# Designing an antibody Fv against a DUF3194 protein

The target was a DUF3194 domain-containing protein from Thermoprotei. The site covered a helical face and the strand beside it, with many acidic side chains and a few hydrophobic ones.

Target sequence: MQVKKIAENQKIKTIETTSNAISDFLETYVEKGLLKDYEISVNLSDDWPYTLDIEIICNPSPLASKELINDIIEKALSLGFEKAKEIFSEIGLIEV

Starting Fv: VH: EVQLVESGGGLVQPGGSLRLSCAASGFTLRSYYTHWVRQAPGKGLEWVAAIRTRAGTTYYADSVKGRFTISADTSKNTAYLQMNSLRAEDTAVYYCSRSRKNQPLDVWGQGTLVTVSS VL: DIQMTQSPSSLSASVGDRVTITCRASQDINIKLAWYQQKPGKAPKLLIYSIVLLHSGVPSRFSGSRSGTDFTLTISSLQPEDFATYYCQQSWNYPWTFGQGTKVEIK

Predicted complex (target, then binder):
Amino acid sequence: MQVKKIAENQKIKTIETTSNAISDFLETYVEKGLLKDYEISVNLSDDWPYTLDIEIICNPSPLASKELINDIIEKALSLGFEKAKEIFSEIGLIEV
Amino acid sequence: EVQLVESGGGLVQPGGSLRLSCAASGFTLRSYYTHWVRQAPGKGLEWVAAIRTRAGTTYYADSVKGRFTISADTSKNTAYLQMNSLRAEDTAVYYCSRSRKNQPLDVWGQGTLVTVSS
Amino acid sequence: DIQMTQSPSSLSASVGDRVTITCRASQDINIKLAWYQQKPGKAPKLLIYSIVLLHSGVPSRFSGSRSGTDFTLTISSLQPEDFATYYCQQSWNYPWTFGQGTKVEIK
């Protein structure tokens, strides 16, 4: 992997595309009536080595057990990190 | 095909009322924000109102607050804009549009004309 | 309320020209800046969101950038179908607000 400073536009792409993928997943549970709402925070550190932080807060409906909500959050986190890995590979790596 | 179709525009006198409809097809309104955006003849775009359809949370531009009410009927997959106490400056083409949470307006209808004049 | 100020209000250009449109926000809008294209008698179409992300189906000749609270839409090589009015829009705070528009005309 080539060490490269990521441009601000590439950071925005990573953050928003990751957030959108998580949002698409969580919206299916809002549609099912298991979540009332959710909040997503995706942050990428300013400089190398880049770290990705994803926080998800779900506001469950009364129909959803605590165990189901935790499983939803774990799946959403996994999806988010996988999506960010794909984007990093596309925009941050130049093999010389 | 994802589509929004507005209806209910027409000619109305000042002080009158009109209800616009926005019918959605190819997707369900329940998981989206529905917005109304208007454009006076020869002028720019003005955001008017939004609703989070599942929660019923609403937002309004100051120019219409207290006069306009946005609503949705998820069983009909249709949003509405109730316009009361209409004024000449409300004359515009009214577009409905949709967004995801914290995202811009990605699908637009073709608009319906509202004319407010004596 | 957040004001969005576009410049220029109009411009004339030829096919193949590089076109740049600027939008300034009256306060910080984070990354919640979009660009729309509107042709006469038609609804607006989303071009760019989050400053830089191309909406599905938008040609790569369109690009967006930021310097502070100044946002720029660039068309790298103007095509006949690009003659339209362009609007910036912030979705950071309600009420959402648009710029006044920039009309791109045939020279």

Nothing was measured in a lab: every structure and every effect on binding was a computed prediction. Numbering is sequential along each chain, and binder residues are marked VH or VL.

In the starting model, VL sat against the target's helix around I12 and E16. VH reached farther along it, to N20, D24 and E31, and across to strand residues D37 through E39.

## Step 1: VH R to Q at position 52

Swapped into the starting design, this mutation did not alter predicted binding. VH R52, in CDR-H2, had only grazed the target's E27 and D37, and glutamine grazed those two plus V30. With no salt bridge to lose, the charge probably mattered little in this pose. The starting design was kept.

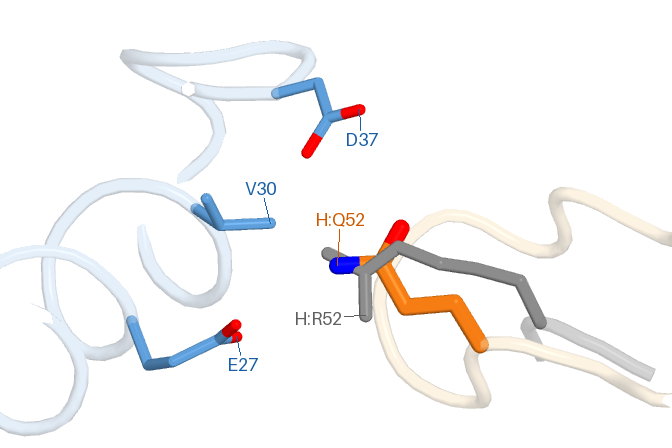
VH R to Q at position 52 near target E27, V30 and D37, with the old side chain in gray, the new one in orange and target residues in blue. Here and below, any dashes link polar atoms that lie close in one sampled model; the text goes by what most predictions agree on, which may be fewer bonds.

## Step 2: VL Y to R at position 49 and V to A at position 52

The predicted effect on binding was strongly favorable. Framework residue VL Y49 had been at the edge of the target's N20, whereas arginine lay against E16 and formed a salt bridge with it, despite the like charge of the target's K13 nearby. In CDR-L2, VL V52 had packed against the target's N9 and I12, which alanine only brushed.

The pose also shifted. VH R30 gained a salt bridge to the target's E31 and VH Y33 a hydrogen bond to D37, while the bridges from VH R100 to D24 and VL K32 to E16 disappeared. The new charge pair, the smaller side chain or both may have let the Fv settle better. This became the best design so far.

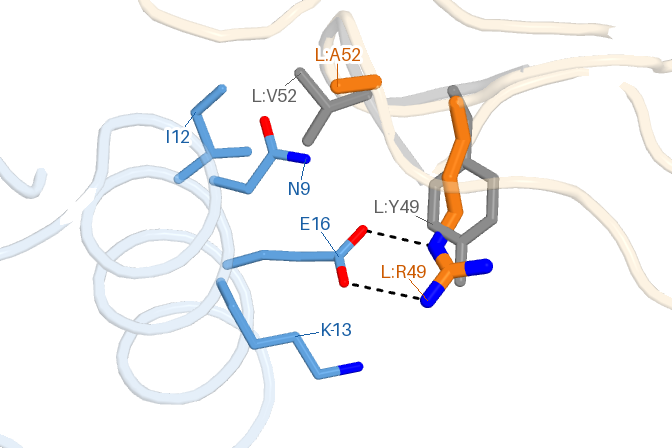
VL Y to R at position 49 and V to A at position 52 near target N9, I12, K13 and E16, with the old binder laid onto the new pose.

## Step 3: VH R to G at position 30, VH R to N at position 54 and VL I to Y at position 51

Predicted affinity was maintained relative to the best design so far. Glycine gave up the salt bridge from VH R30, in CDR-H1, to the target's E31. Asparagine lost the packing and backbone hydrogen bond that VH R54, in CDR-H2, had made with that same residue.

VL Y51 kept isoleucine's contact with the target's I12 and added a hydrogen bond to E8, although VL R66 lost its bridge to E8. Either the E31 contacts were worth little or the tyrosine offset their loss. None of the mutations was kept.

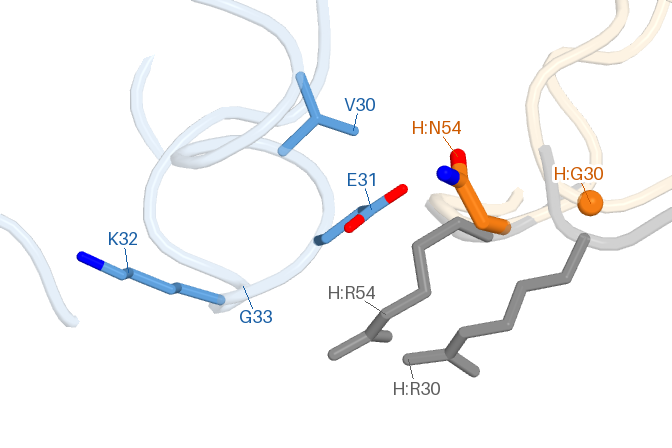
VH R to G at position 30 and R to N at position 54 near target V30, E31, K32 and G33.

## Step 4: VH S to A at position 99, VH Q to G at position 103 and VL R to Y at position 49

Introduced together, these mutations left modelled binding about the same. In CDR-H3, neither residue at position 99 held a contact with the target, and glycine removed the hydrogen bond from VH Q103 to N20. VL Y49 still rested against the target's E16 but could not form a salt bridge.

That bridge therefore looked dispensable here, a reason not to credit step 2 to arginine alone. The step 2 design stayed in place.

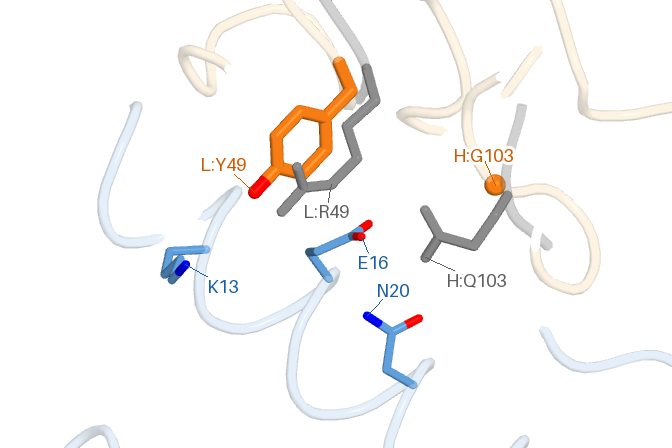
VL R to Y at position 49 and VH Q to G at position 103 near target K13, E16 and N20.

## Step 5: VH R to K at position 54

The computed effect on binding was neutral. Arginine had packed against the target's E31 and hydrogen-bonded to its backbone, while lysine made only glancing contact with V30 and E31. As step 3 had hinted, this end of the helix seemed tolerant. The mutation was not kept.

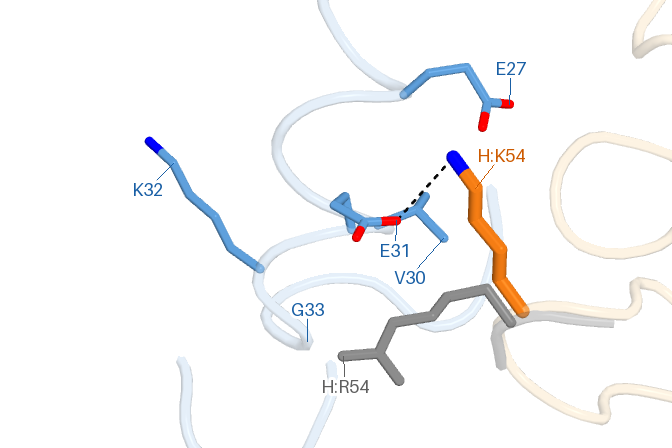
VH R to K at position 54 near target E27, V30 and E31.

## Step 6: VH Q to Y at position 103

Predicted affinity increased over the best design so far. Tyrosine preserved glutamine's hydrogen bond to the target's N20 and also packed against it. Next door, VH N102 gained hydrogen bonds to N20 and the backbone of S19, and VH R54 gained a salt bridge to E31.

A ring with a hydroxyl can cover a polar surface while still bonding to it, and it may also have steadied CDR-H3. This single mutation was carried forward.

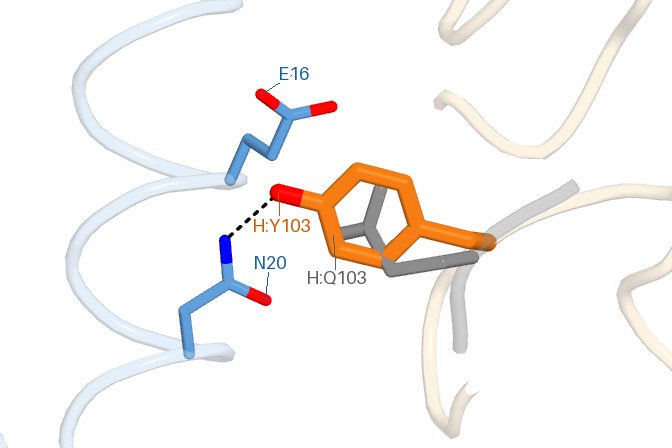
VH Q to Y at position 103 near target E16 and N20.

## Step 7: VH R to K at position 54, with VH Y103 present

Swapped into the updated design, lysine again did not alter predicted binding. This time it gave up a salt bridge to the target's E31 as well as the packing and backbone hydrogen bond. Exposed charge pairs often contribute little because water competes for both partners, which may have applied here. Arginine stayed.

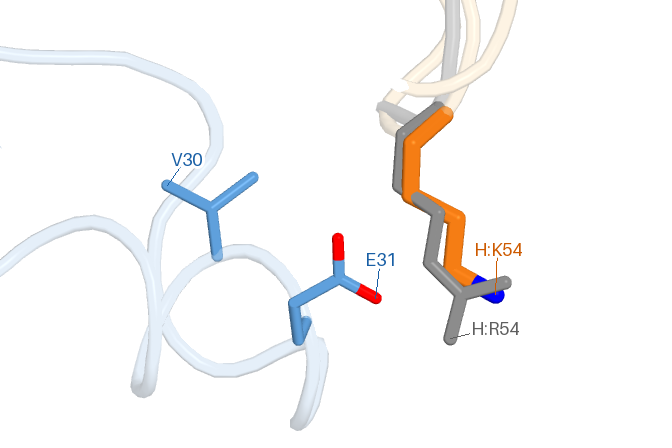
VH R to K at position 54 near target V30 and E31.

## Step 8: VL I to T at position 31 and W to D at position 92

The predicted effect was strongly unfavorable. VL I31, in CDR-L1, had covered the target's I12, I15 and E16. Threonine hydrogen-bonded to E16 but left both isoleucines. In CDR-L3, aspartate lost the contact VL W92 had made with the target's S41, and VH Y33 also came away from D37.

Uncovering a hydrophobic patch and bringing negative charge toward an acidic target were both plausible costs, though the pair could not separate them. Both mutations were dropped.

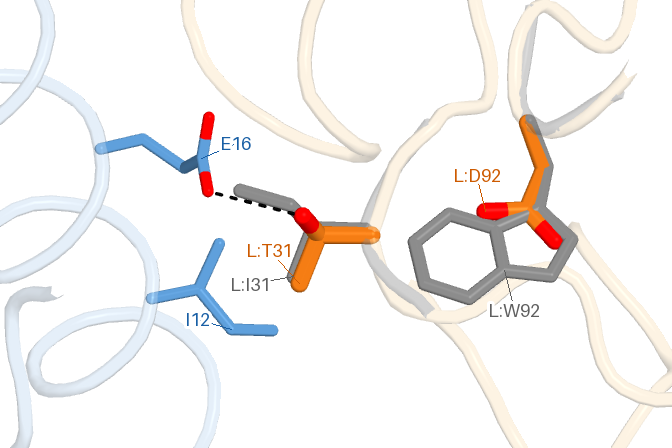
VL I to T at position 31 and W to D at position 92 near target I12 and E16, with the old binder laid onto the new pose.

## Step 9: VH N to V at position 102, VL R to L at position 49 and VL A to N at position 52

Modelled affinity fell sharply against the best design so far. VH N102 had hydrogen-bonded to the target's N20, S23 and S19 backbone, whereas valine could only pack against S19 and I40. VL L49 lost arginine's hold on E16 and just brushed I12, and VL N52 made no lasting contact.

The pose shifted too. Putting hydrophobic side chains in place of two polar ones probably suited this stretch of helix poorly, but no single mutation could be blamed. The step 6 design remained.

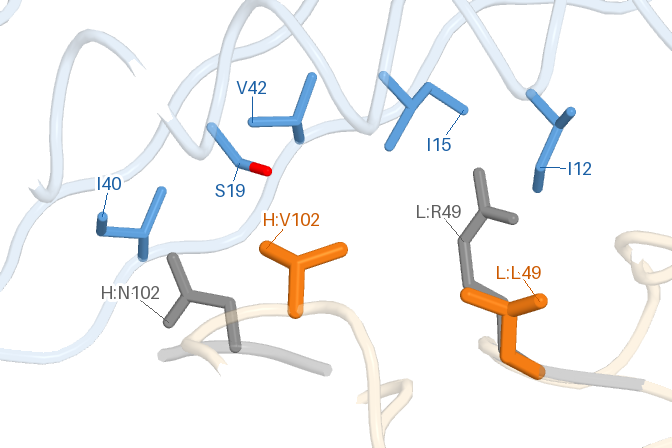
VH N to V at position 102 and VL R to L at position 49 near target I12, I15, S19, I40 and V42, with the old binder laid onto the new pose.

## Step 10: VL R to N at position 49 and S to M at position 50

Added to the best design so far, this pair greatly impaired predicted binding. VL N49 no longer reached the target's E16, and VL M50 packed against that carboxylate where serine had donated a hydrogen bond. A new bond from VH Y103 to E16 evidently did not compensate.

Since tyrosine at VL position 49 had been tolerated in step 4, the likelier problem was losing both the cover at 49 and the donor at 50. Neither mutation was kept.

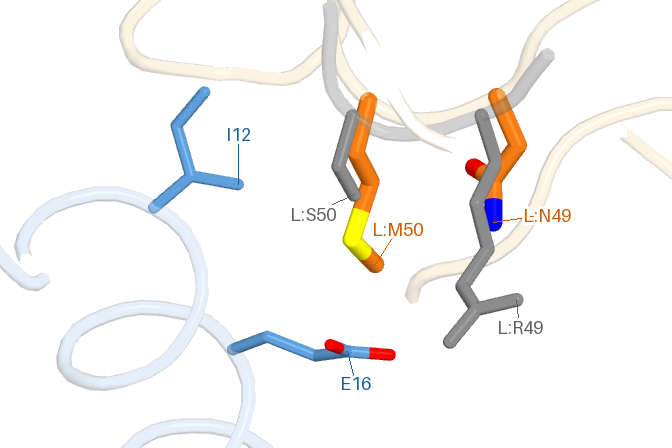
VL R to N at position 49 and S to M at position 50 near target I12 and E16.

## Step 11: VH Y to H at position 59 and K to N at position 101

The computed effect on binding was unfavorable. Histidine lost the hydrogen bond from VH Y59, in CDR-H2, to the target's D37. VH K101, in CDR-H3, had formed a salt bridge with D37 and bonded to the backbone of Y38, but asparagine turned to S23 and D24 on the helix.

Both mutations thus loosened the grip on the strand, which probably explained the decline. They were discarded.

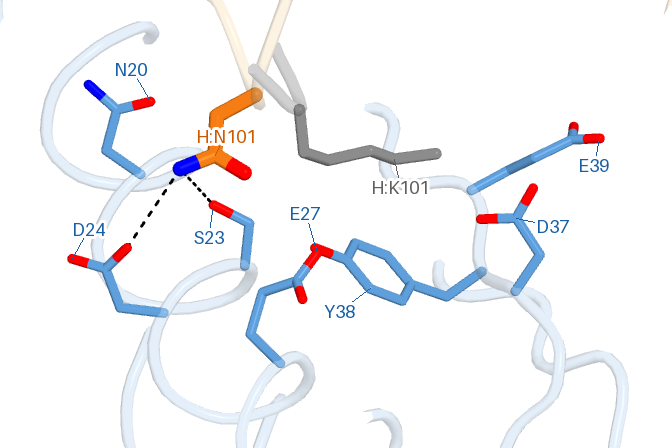
VH K to N at position 101 near target S23, D24, D37 and Y38.

## Step 12: VH Y to F at position 33, VH K to Y at position 101 and VL W to Q at position 92

Predicted affinity rose relative to the best design so far. VH Y101 gave up lysine's bridge to the target's D37 but packed against S23, Y38, E39 and I40 and hydrogen-bonded to the I40 backbone. Its ring spanned helix and strand, a plausible source of the gain.

VH F33, in CDR-H1, lost tyrosine's hydrogen bond to D37, while VH R52 gained a salt bridge there. VL Q92 lost the contact with the target's S41, suggesting that tryptophan's absence alone had not caused the drop in step 8. All three mutations were carried forward.

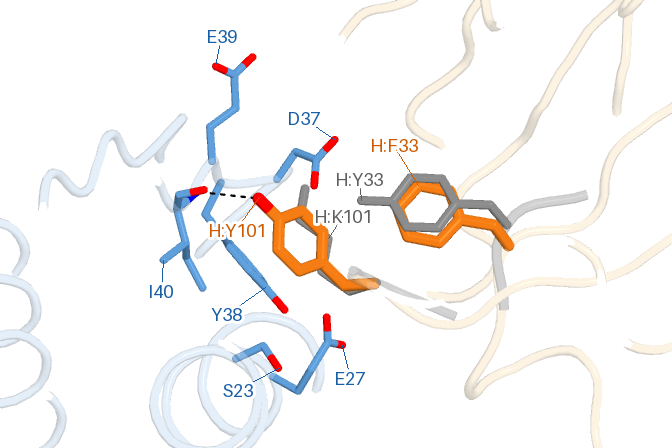
VH K to Y at position 101 and Y to F at position 33 near target S23, D37, Y38, E39 and I40.

## Step 13: VH F to D at position 33, R to K at position 54 and Y to K at position 101

Swapped in together, these mutations did not appreciably alter predicted binding. VH F33 had only skimmed the target's D37, and aspartate made no stable contact. VH K54 traded arginine's bonds to E31 for a salt bridge to E27. VH K101 lost the contacts with E39 and I40, still packed against S23 and Y38, and regained the D37 bridge.

Gains and losses may have cancelled. The step 12 design was retained.

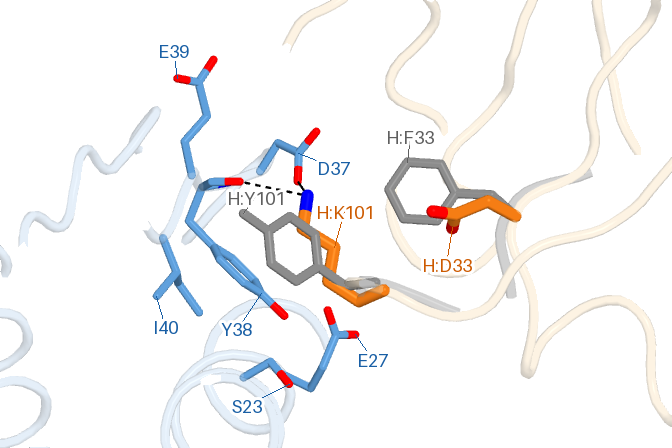
VH Y to K at position 101 and F to D at position 33 near target S23, D37, Y38 and I40.

## Step 14: VH T to D at position 57 and Y to E at position 59

The modelled effect was strongly unfavorable. In CDR-H2, VH T57 had hydrogen-bonded to the backbone of the target's K36, and VH Y59 to D37. Neither replacement held any contact, and neighboring VH R52 and R54 lost some of theirs.

Two hydroxyl groups had become carboxylates near an acidic strand, so repulsion probably compounded the lost bonds. Both mutations were dropped.

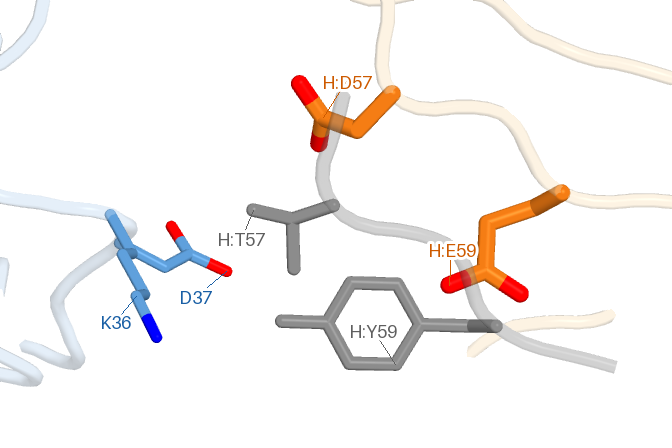
VH T to D at position 57 and Y to E at position 59 near target K36 and D37.

## Step 15: VH Y to K at position 101

Predicted affinity decreased from the best design so far. Lysine formed salt bridges with the target's D37 and E39 and bonded to the Y38 backbone, but lost tyrosine's contacts with S23 and I40.

This isolated the position: here the aromatic fit was favored over two charge pairs. The companion mutations in step 13 may have masked that cost. Tyrosine stayed.

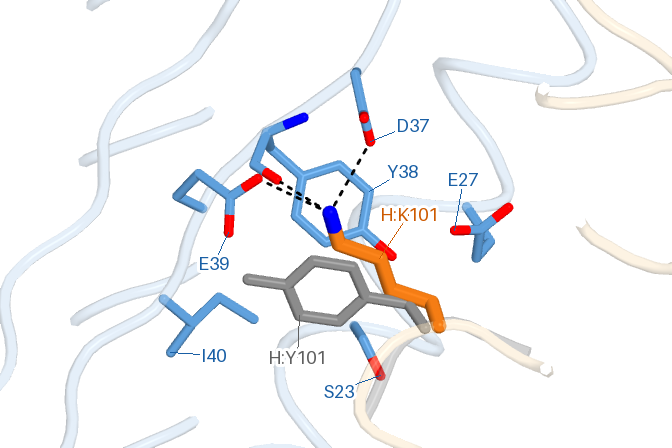
VH Y to K at position 101 near target S23, D37, Y38, E39 and I40.

## The resulting design

The step 12 design was the best overall, with a confidently modelled interface and far better predicted binding than the start. It carried VH F33, Y101 and Y103, and VL R49, A52 and Q92.

Final Fv: VH: EVQLVESGGGLVQPGGSLRLSCAASGFTLRSYFTHWVRQAPGKGLEWVAAIRTRAGTTYYADSVKGRFTISADTSKNTAYLQMNSLRAEDTAVYYCSRSRYNYPLDVWGQGTLVTVSS VL: DIQMTQSPSSLSASVGDRVTITCRASQDINIKLAWYQQKPGKAPKLLIRSIALLHSGVPSRFSGSRSGTDFTLTISSLQPEDFATYYCQQSQNYPWTFGQGTKVEIK

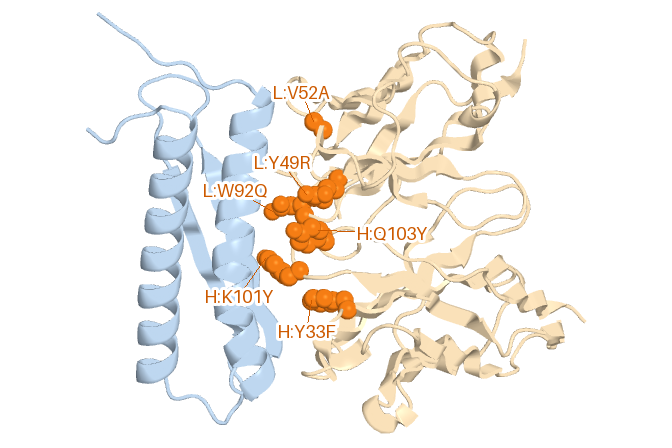
The whole final complex, with the target in pale blue, the binder in pale orange and side chains that differ from the start as orange spheres.

## What this target wants from a binder

The predictions most clearly favored two CDR-H3 tyrosines, each tested alone: VH Y101 between the target's S23 and I40, and VH Y103 against N20.

Evidence from combined mutations favored hydrogen-bonding side chains at VH 102 for the target's S19 and N20, and at VH 57 and 59 for K36 and D37. In VL, it favored a hydrophobic residue at 31 over the target's I12 and I15, arginine or tyrosine at 49 with a small donor at 50 for E16, and possibly a small residue at 52. VH 54 was tolerant.

The predictions argued against acidic residues at VH 57 and 59, uncovering the hydrophobic patch, and removing the polar partners of the target's E16, N20 and D37 wholesale. Even on this acidic surface, they did not reliably reward extra salt bridges, and they favored close packing combined with hydrogen bonds.